# Side-chain replacements in a minibinder for a Ruminiclostridium acyl carrier-related protein

Our target was the peptide maturation system acyl carrier-related protein from Ruminiclostridium.

Target sequence: MDNLVSDNIKEGLLNIFNQRFNIDFTKWDKDYYTKNLLGEDIQLSARDLLYIYFDVKSQFNITIPQEEIANGKFSTFGGIFEIVLSQIKLRKIS

Starting sequence of the 64-residue minibinder: SLAYLKAFALSFTDPDDVREFRDAVRDDLPHIARHFPTMASEAGYREFMQFAQDRIDELEAEQA

Computed backbone of the complex, before any changes:
Amino acid sequence: MDNLVSDNIKEGLLNIFNQRFNIDFTKWDKDYYTKNLLGEDIQLSARDLLYIYFDVKSQFNITIPQEEIANGKFSTFGGIFEIVLSQIKLRKIS
Amino acid sequence: SLAYLKAFALSFTDPDDVREFRDAVRDDLPHIARHFPTMASEAGYREFMQFAQDRIDELEAEQA
Repeated sequence: MDNLVSDNIKEGLLNIFNQRFNIDFTKWDKDYYTKNLLGEDIQLSARDLLYIYFDVKSQFNITIPQEEIANGKFSTFGGIFEIVLSQIKLRKIS
Repeated sequence: SLAYLKAFALSFTDPDDVREFRDAVRDDLPHIARHFPTMASEAGYREFMQFAQDRIDELEAEQA
């Protein structure tokens, strides 16, 4: 169950980046999880993060906590993955 | 509510990223206002733009 959920989240996120930005992280070094999306390696813009936010909310039907955005966690693939996983787990418990 | 737009502005540590975000919100305002209805009002728009400018000023002061 948890492995299937994690795989589904990862694939959903990979699809968002591929569809919106033509970025295929499966072809990257394994450290793409921790790269700053606005950094020189990925070079997305602050505007792009806002559209990712809309896509992530819609794709996973979750609420993204404001503090997770404010603290910068939404600026990496790994941070977004952890937010989505946490919110899906919270939904299942409640 | 302006909370999510403000949260994004707070998340950036480079003042140029805050500028780019502020400009994107201004330049795509009809789309932004559909998701954040407070931005459809003059008061909401001015409040966010001032918040973003204050954040830019804060970050530039930290880099000085």

Nothing here was measured; every structure and every effect on binding was a computed prediction.

1. We begin with the binder replacement F8->V, for which predicted binding worsened sharply against the starting design, our first baseline. From the binder's first helix, the phenylalanine had reached target L49, L50, Y53 and I69, whereas valine reached only I69. Binder S11 also lost target A70, and new contacts from the second helix did not compensate. Valine was probably too short to span this broad hydrophobic patch, and F8 stayed.

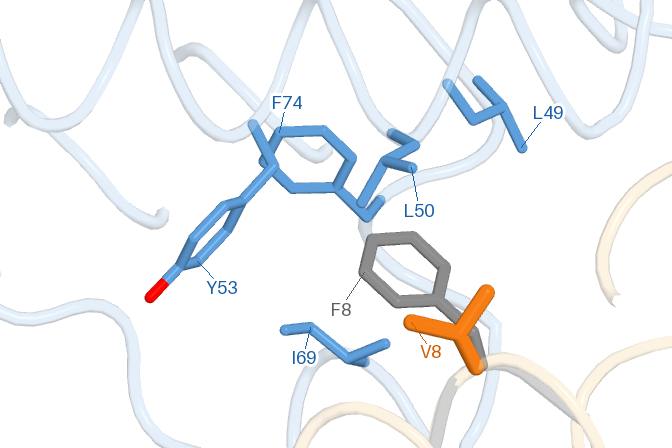
F8->V beside target L49, L50, Y53, I69 and F74, with the old side chain in gray, the new one in orange and target residues in blue. These views use one predicted model apiece and draw its polar contacts as dashes; the discussion ignores those that don't recur across predictions.

2. The binder bearing Y4->I was predicted to stick to the target better than the baseline. Isoleucine, in the first helix, kept the tyrosine's contacts with target Y53, Q66 and I69 but gave up its hydrogen bond to the backbone of target I64. Meanwhile, binder A7 gained target Q66, binder F8 gained target F74, and binder E20 settled against target R47. The smaller side chain may have let the binder seat more closely, outweighing the lost bond. This variant became the baseline.

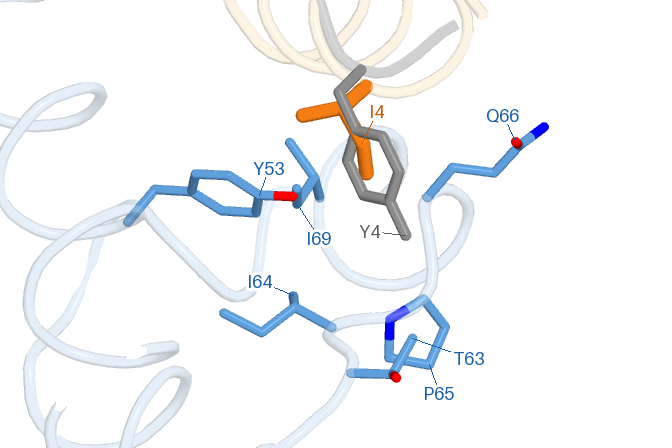
Y4->I with target Y53, I64, Q66 and I69.

3. The computed effect of E20->D + F48->W on affinity was beneficial. In the binder's second helix, aspartate preserved the glutamate's hydrogen bonds to the backbone of target A46 and R47, along with its packing and salt bridge with R47. It added a hydrogen bond from its own backbone to R47, and binder D17 came against target A46. Position 48, in the third helix, made no lasting target contact with either ring. The shorter acid plausibly drew the helix closer, but neither replacement was tested alone, so neither earned the credit. Both were carried into the new baseline.

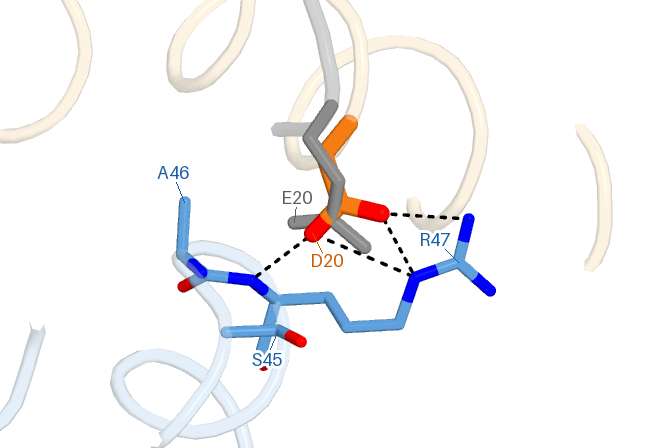
E20->D with target S45, A46 and R47.

4. Introduced into the baseline, A7->G + D17->N produced no net change in predicted binding. The methyl group of binder A7 had rested against target Q66, I69 and A70, which glycine only grazed. In the second helix, asparagine met target A46 just as aspartate had. Neither the methyl nor the charge seemed essential, although opposing effects could have cancelled. The pair was not kept.

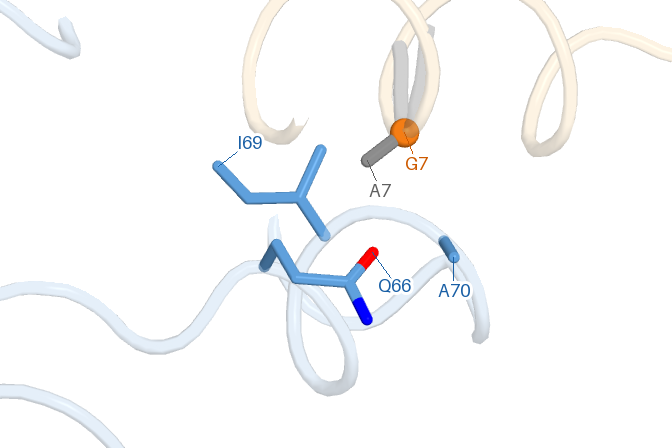
A7->G with target Q66, I69 and A70.

5. Following F8->L, the binder was expected to bind far more weakly. Leucine held on to target L50 and I69 but lost L49, Y53 and F74, and binder D20 gave up part of its grip on target R47. Taken with the valine variant, this suggested that hydrophobicity alone was insufficient here: the patch seemed to need the reach and flat face of the ring. The baseline stood.

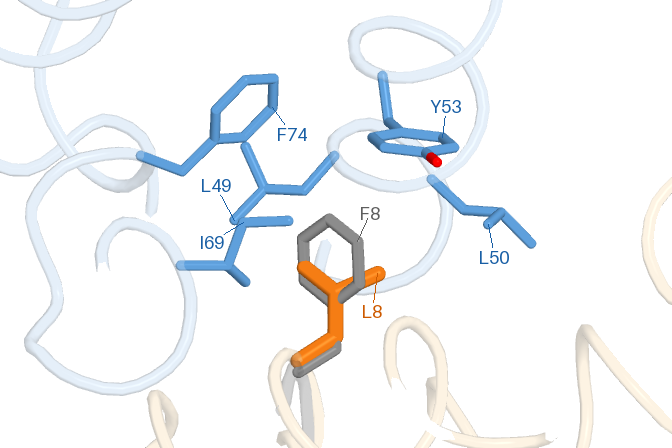
F8->L with target L49, L50, Y53, I69 and F74.

6. For D17->I + H35->M, both in the second helix, modelled binding worsened. Isoleucine touched target L38 in place of A46, while methionine lay against target F54 as histidine had. Nearby, binder D20 lost its hydrogen bonds with target A46 and R47. A branched, greasy residue one turn from D20 may have disturbed that polar network, though the methionine could not be cleared of blame. Neither replacement went forward.

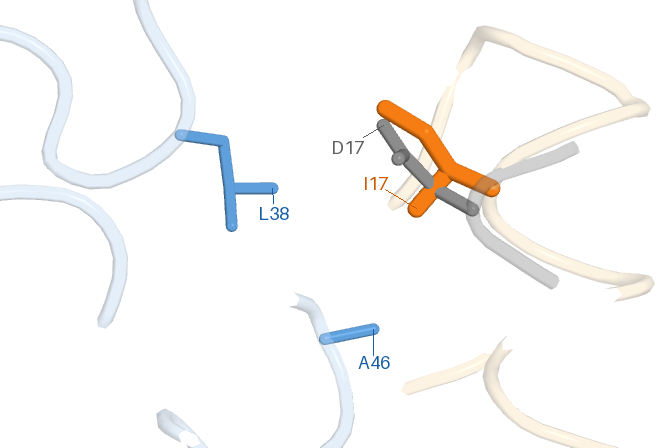
D17->I with target L38 and A46.

7. The binder bearing D20->W was predicted to hold the target much less well than the baseline. Tryptophan found no stable contact, so the salt bridge to target R47 and the hydrogen bonds with A46 and R47 all disappeared. Binder D17 also left target A46. Backbone NH groups near the start of a helix, where these target residues sat, generally welcome a small carboxylate, and a bulky indole presumably could not stand in. D20 was retained.

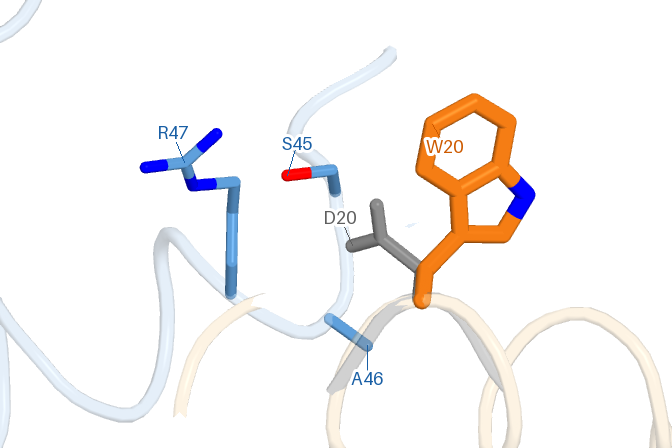
D20->W with target S45, A46 and R47.

8. From S11->I, essentially no effect on affinity was expected. Serine, at the end of the binder's first helix, had touched target A70, and isoleucine extended that contact to I69. However, binder A7 lost target Q66 and binder F8 lost target L50. The extra bulk appeared to redistribute the packing without improving it, and the baseline was unchanged.

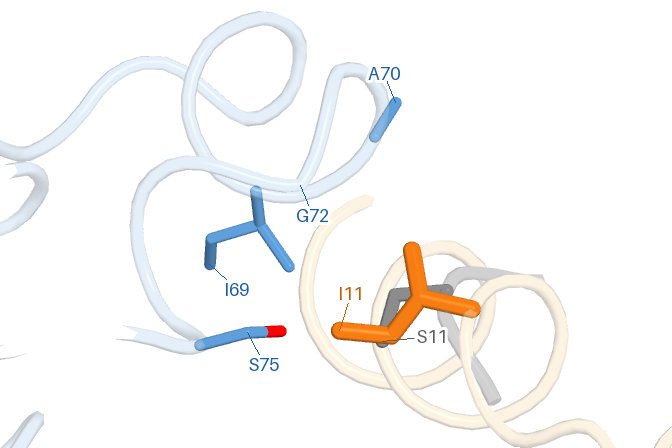
S11->I with target I69, A70, G72 and S75.

9. Placed in the baseline, D28->G produced a loss in computed binding. This second-helix aspartate had made a hydrogen bond to target Y51, which glycine could not replace. Binder H31 lost Y51 as well, binder F8 lost target L50, and the backbone of binder D20 lost its bond to target R47. Both the missing hydrogen bond and glycine's tendency to loosen a helix could have contributed. The variant was set aside.

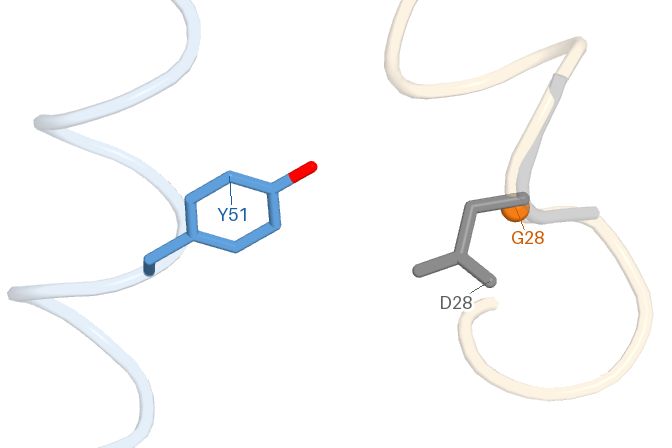
D28->G with target Y51.

10. Following I4->W + F21->E, predicted binding was far weaker. Tryptophan kept target Y53, Q66 and I69 and bonded to the I64 backbone, much like the original tyrosine. In the second helix, F21 had covered target A46 and L50, which glutamate hardly reached. Binder D20 loosened on target R47, although binder D27 gained a salt bridge to it. A charge facing a nonpolar surface was a likely cause, but the tryptophan's share was not isolated. Both replacements were dropped.

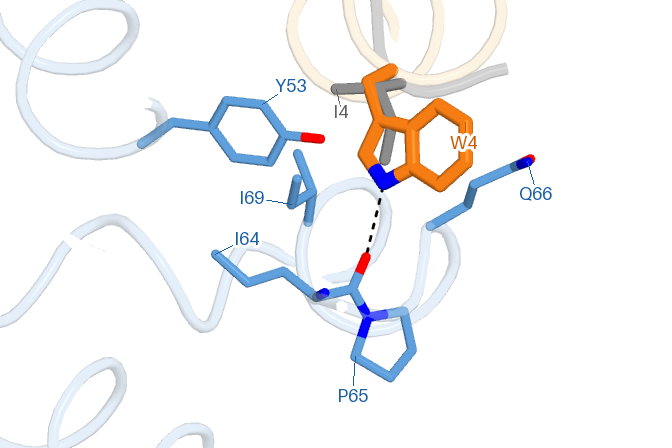
I4->W with target Y53, I64, Q66 and I69.

11. With F8->R + F12->V, modelled binding worsened greatly. In the baseline, F8 had lain among target L49, L50, Y53, I69 and F74, while F12, in the following loop, had met target L38, A46 and L49. The variant could not be placed reliably on the target, so its contacts were unknown. Removing both rings and bringing a charge to a hydrophobic patch probably undid the core of the interface. The baseline kept both phenylalanines.

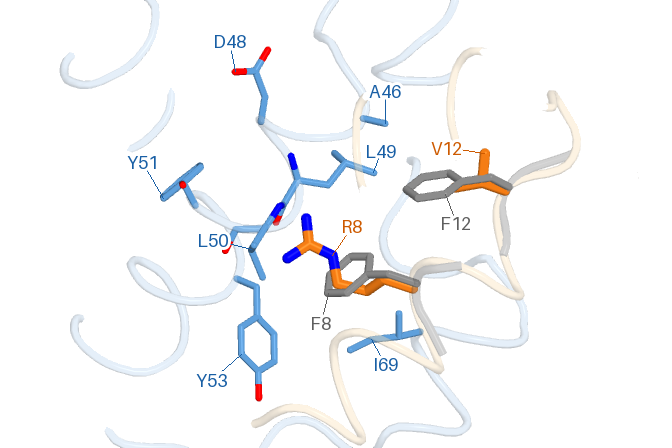
F8->R + F12->V laid onto the baseline's pose, with target A46, L49, L50, Y53 and I69.

12. The binder bearing D20->P + V25->L was computed to stick far worse than the baseline. Proline made none of the aspartate's interactions with target A46 and R47. Leucine, further along the second helix, made fuller contact with target L50 than valine had, but binder A3 lost target Q66 and binder H31 lost target F54. Added packing around L50 apparently could not repay the loss of the acid, and proline may also have strained the helix. The two effects were not separated, and the pair was discarded.

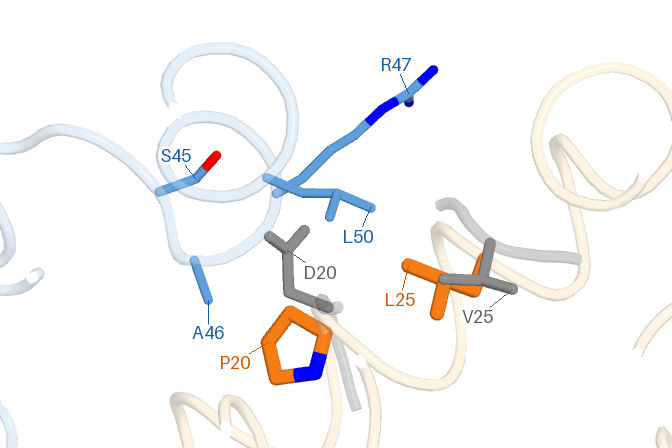
D20->P + V25->L with target S45, A46, R47 and L50.

13. The predicted effect of F8->R + S11->G on affinity was severely detrimental. The replacements removed the ring that had filled the patch around target L49 and I69, and the serine side chain that had touched target A70. Again, no trustworthy bound arrangement emerged, even with binder F12 intact. Arginine at position 8 was the common suspect, in keeping with the valine and leucine results, though it was never tried alone. The baseline remained.

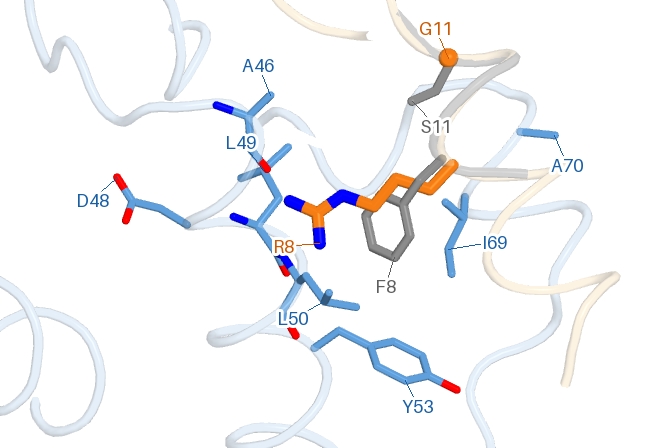
F8->R + S11->G laid onto the baseline's pose, with target L49, L50, Y53, I69 and A70.

14. Introduced on its own, F21->Y produced a large loss in expected binding. Tyrosine kept target L50 but lost A46. Binder D17 lost A46 too, and binder D20 lost some of its hydrogen bonding to target A46 and R47. Only a hydroxyl had been added, which suggested a snug, nonpolar site whose disturbance spread to the neighbouring aspartate. F21 stayed.

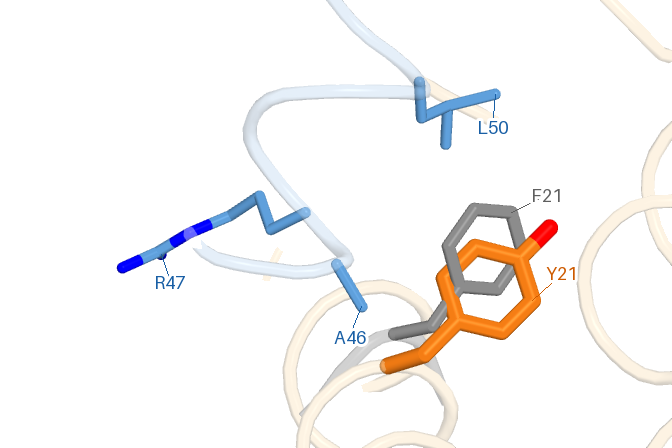
F21->Y with target A46, R47 and L50.

15. Following I4->V, the binder was predicted to bind about as strongly as before. Valine, one carbon smaller, still touched target Y53 but no longer reached Q66 or I69. Those contacts seemed to matter little from this position, where a compact branched side chain was apparently enough. With no gain, the baseline kept isoleucine.

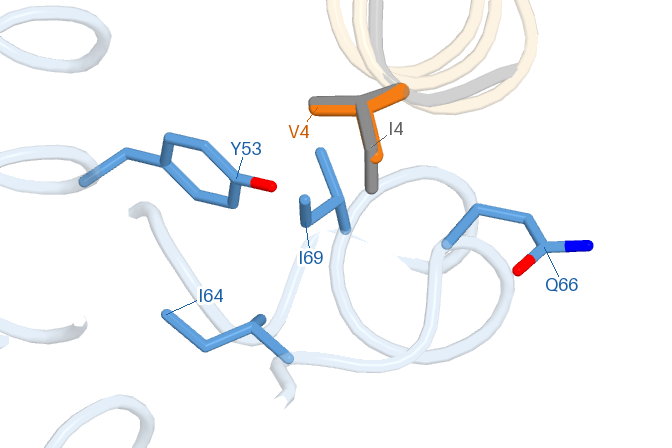
I4->V with target Y53, I64, Q66 and I69.

16. In the case of F21->M + D28->T, computed binding worsened. Methionine preserved the contacts with target A46 and L50, but threonine only brushed target Y51 and lacked the aspartate's hydrogen bond. Among other shifts, target L50 gained binder L5 and lost binder F8. The missing bond echoed the glycine variant at position 28, although trading a rigid ring for a flexible chain might also have cost something. Neither replacement was adopted.

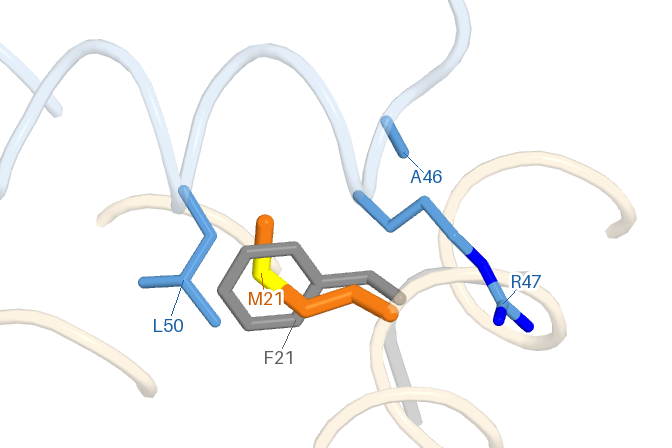
F21->M with target A46, R47 and L50.

17. The binder bearing H31->R was expected to stick about as well as the baseline. From the second helix, arginine lay against target Y51 and F54 just as histidine had, but it also brought its positive charge near target R20. Arginine often sits well on aromatic rings, so the repulsion was perhaps weak or offset by that contact. Histidine remained in place.

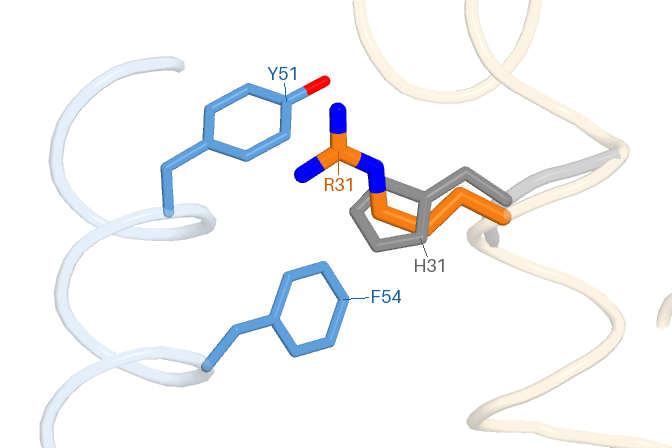
H31->R with target Y51 and F54.

18. The modelled effect of D23->K on affinity was detrimental. This second-helix aspartate had made only glancing contact with target R47, and lysine put a positive charge close to that arginine. The backbone of binder D20 lost its hydrogen bond to R47, and binder D17 lost target A46. Repulsion was the likely explanation, since charges can act without close packing. The replacement was not kept.

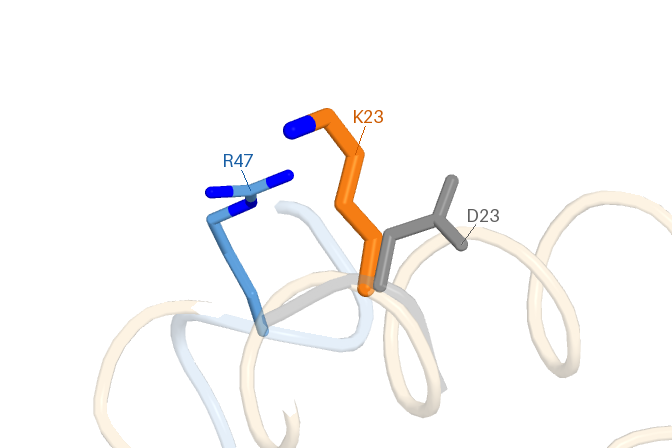
D23->K with target R47.

The best design overall was therefore variant 3, which carried Y4->I + E20->D + F48->W. Its predicted binding was far better than that of the starting design, and its interface was modelled with confidence.

Final sequence: SLAILKAFALSFTDPDDVRDFRDAVRDDLPHIARHFPTMASEAGYREWMQFAQDRIDELEAEQA

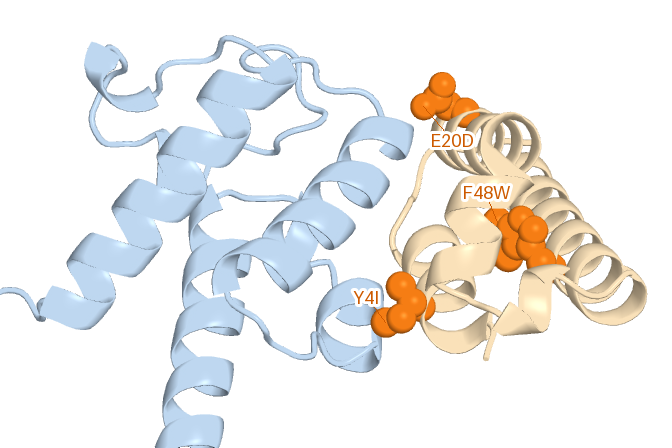
The whole final complex, with the target in pale blue, the binder in pale orange and the side chains that differ from the start as orange spheres.

So what did this target want from a binder? First, the predictions favored phenylalanine at binder position 8, spread across target L49, L50, Y53, I69 and F74, and at position 21, over target A46 and L50. Binder F12 extended this hydrophobic surface toward target L38, though its own contribution was never isolated. Second, they favored well-placed acids: an aspartate at binder position 20 for target R47 and the adjoining backbone, another at 28 for target Y51, and aspartate over lysine at 23. At binder position 4, they preferred a compact isoleucine to tyrosine, with valine doing about as well.

Binder positions 7, 11 and 31 tolerated some change, and 17 accepted asparagine alongside glycine at 7, but none of these brought a gain. The predictions argued against smaller aliphatic or charged side chains at position 8, a hydroxyl or probably a charge at 21, removal of the acid at 20 or 28, and a positive charge facing target R47.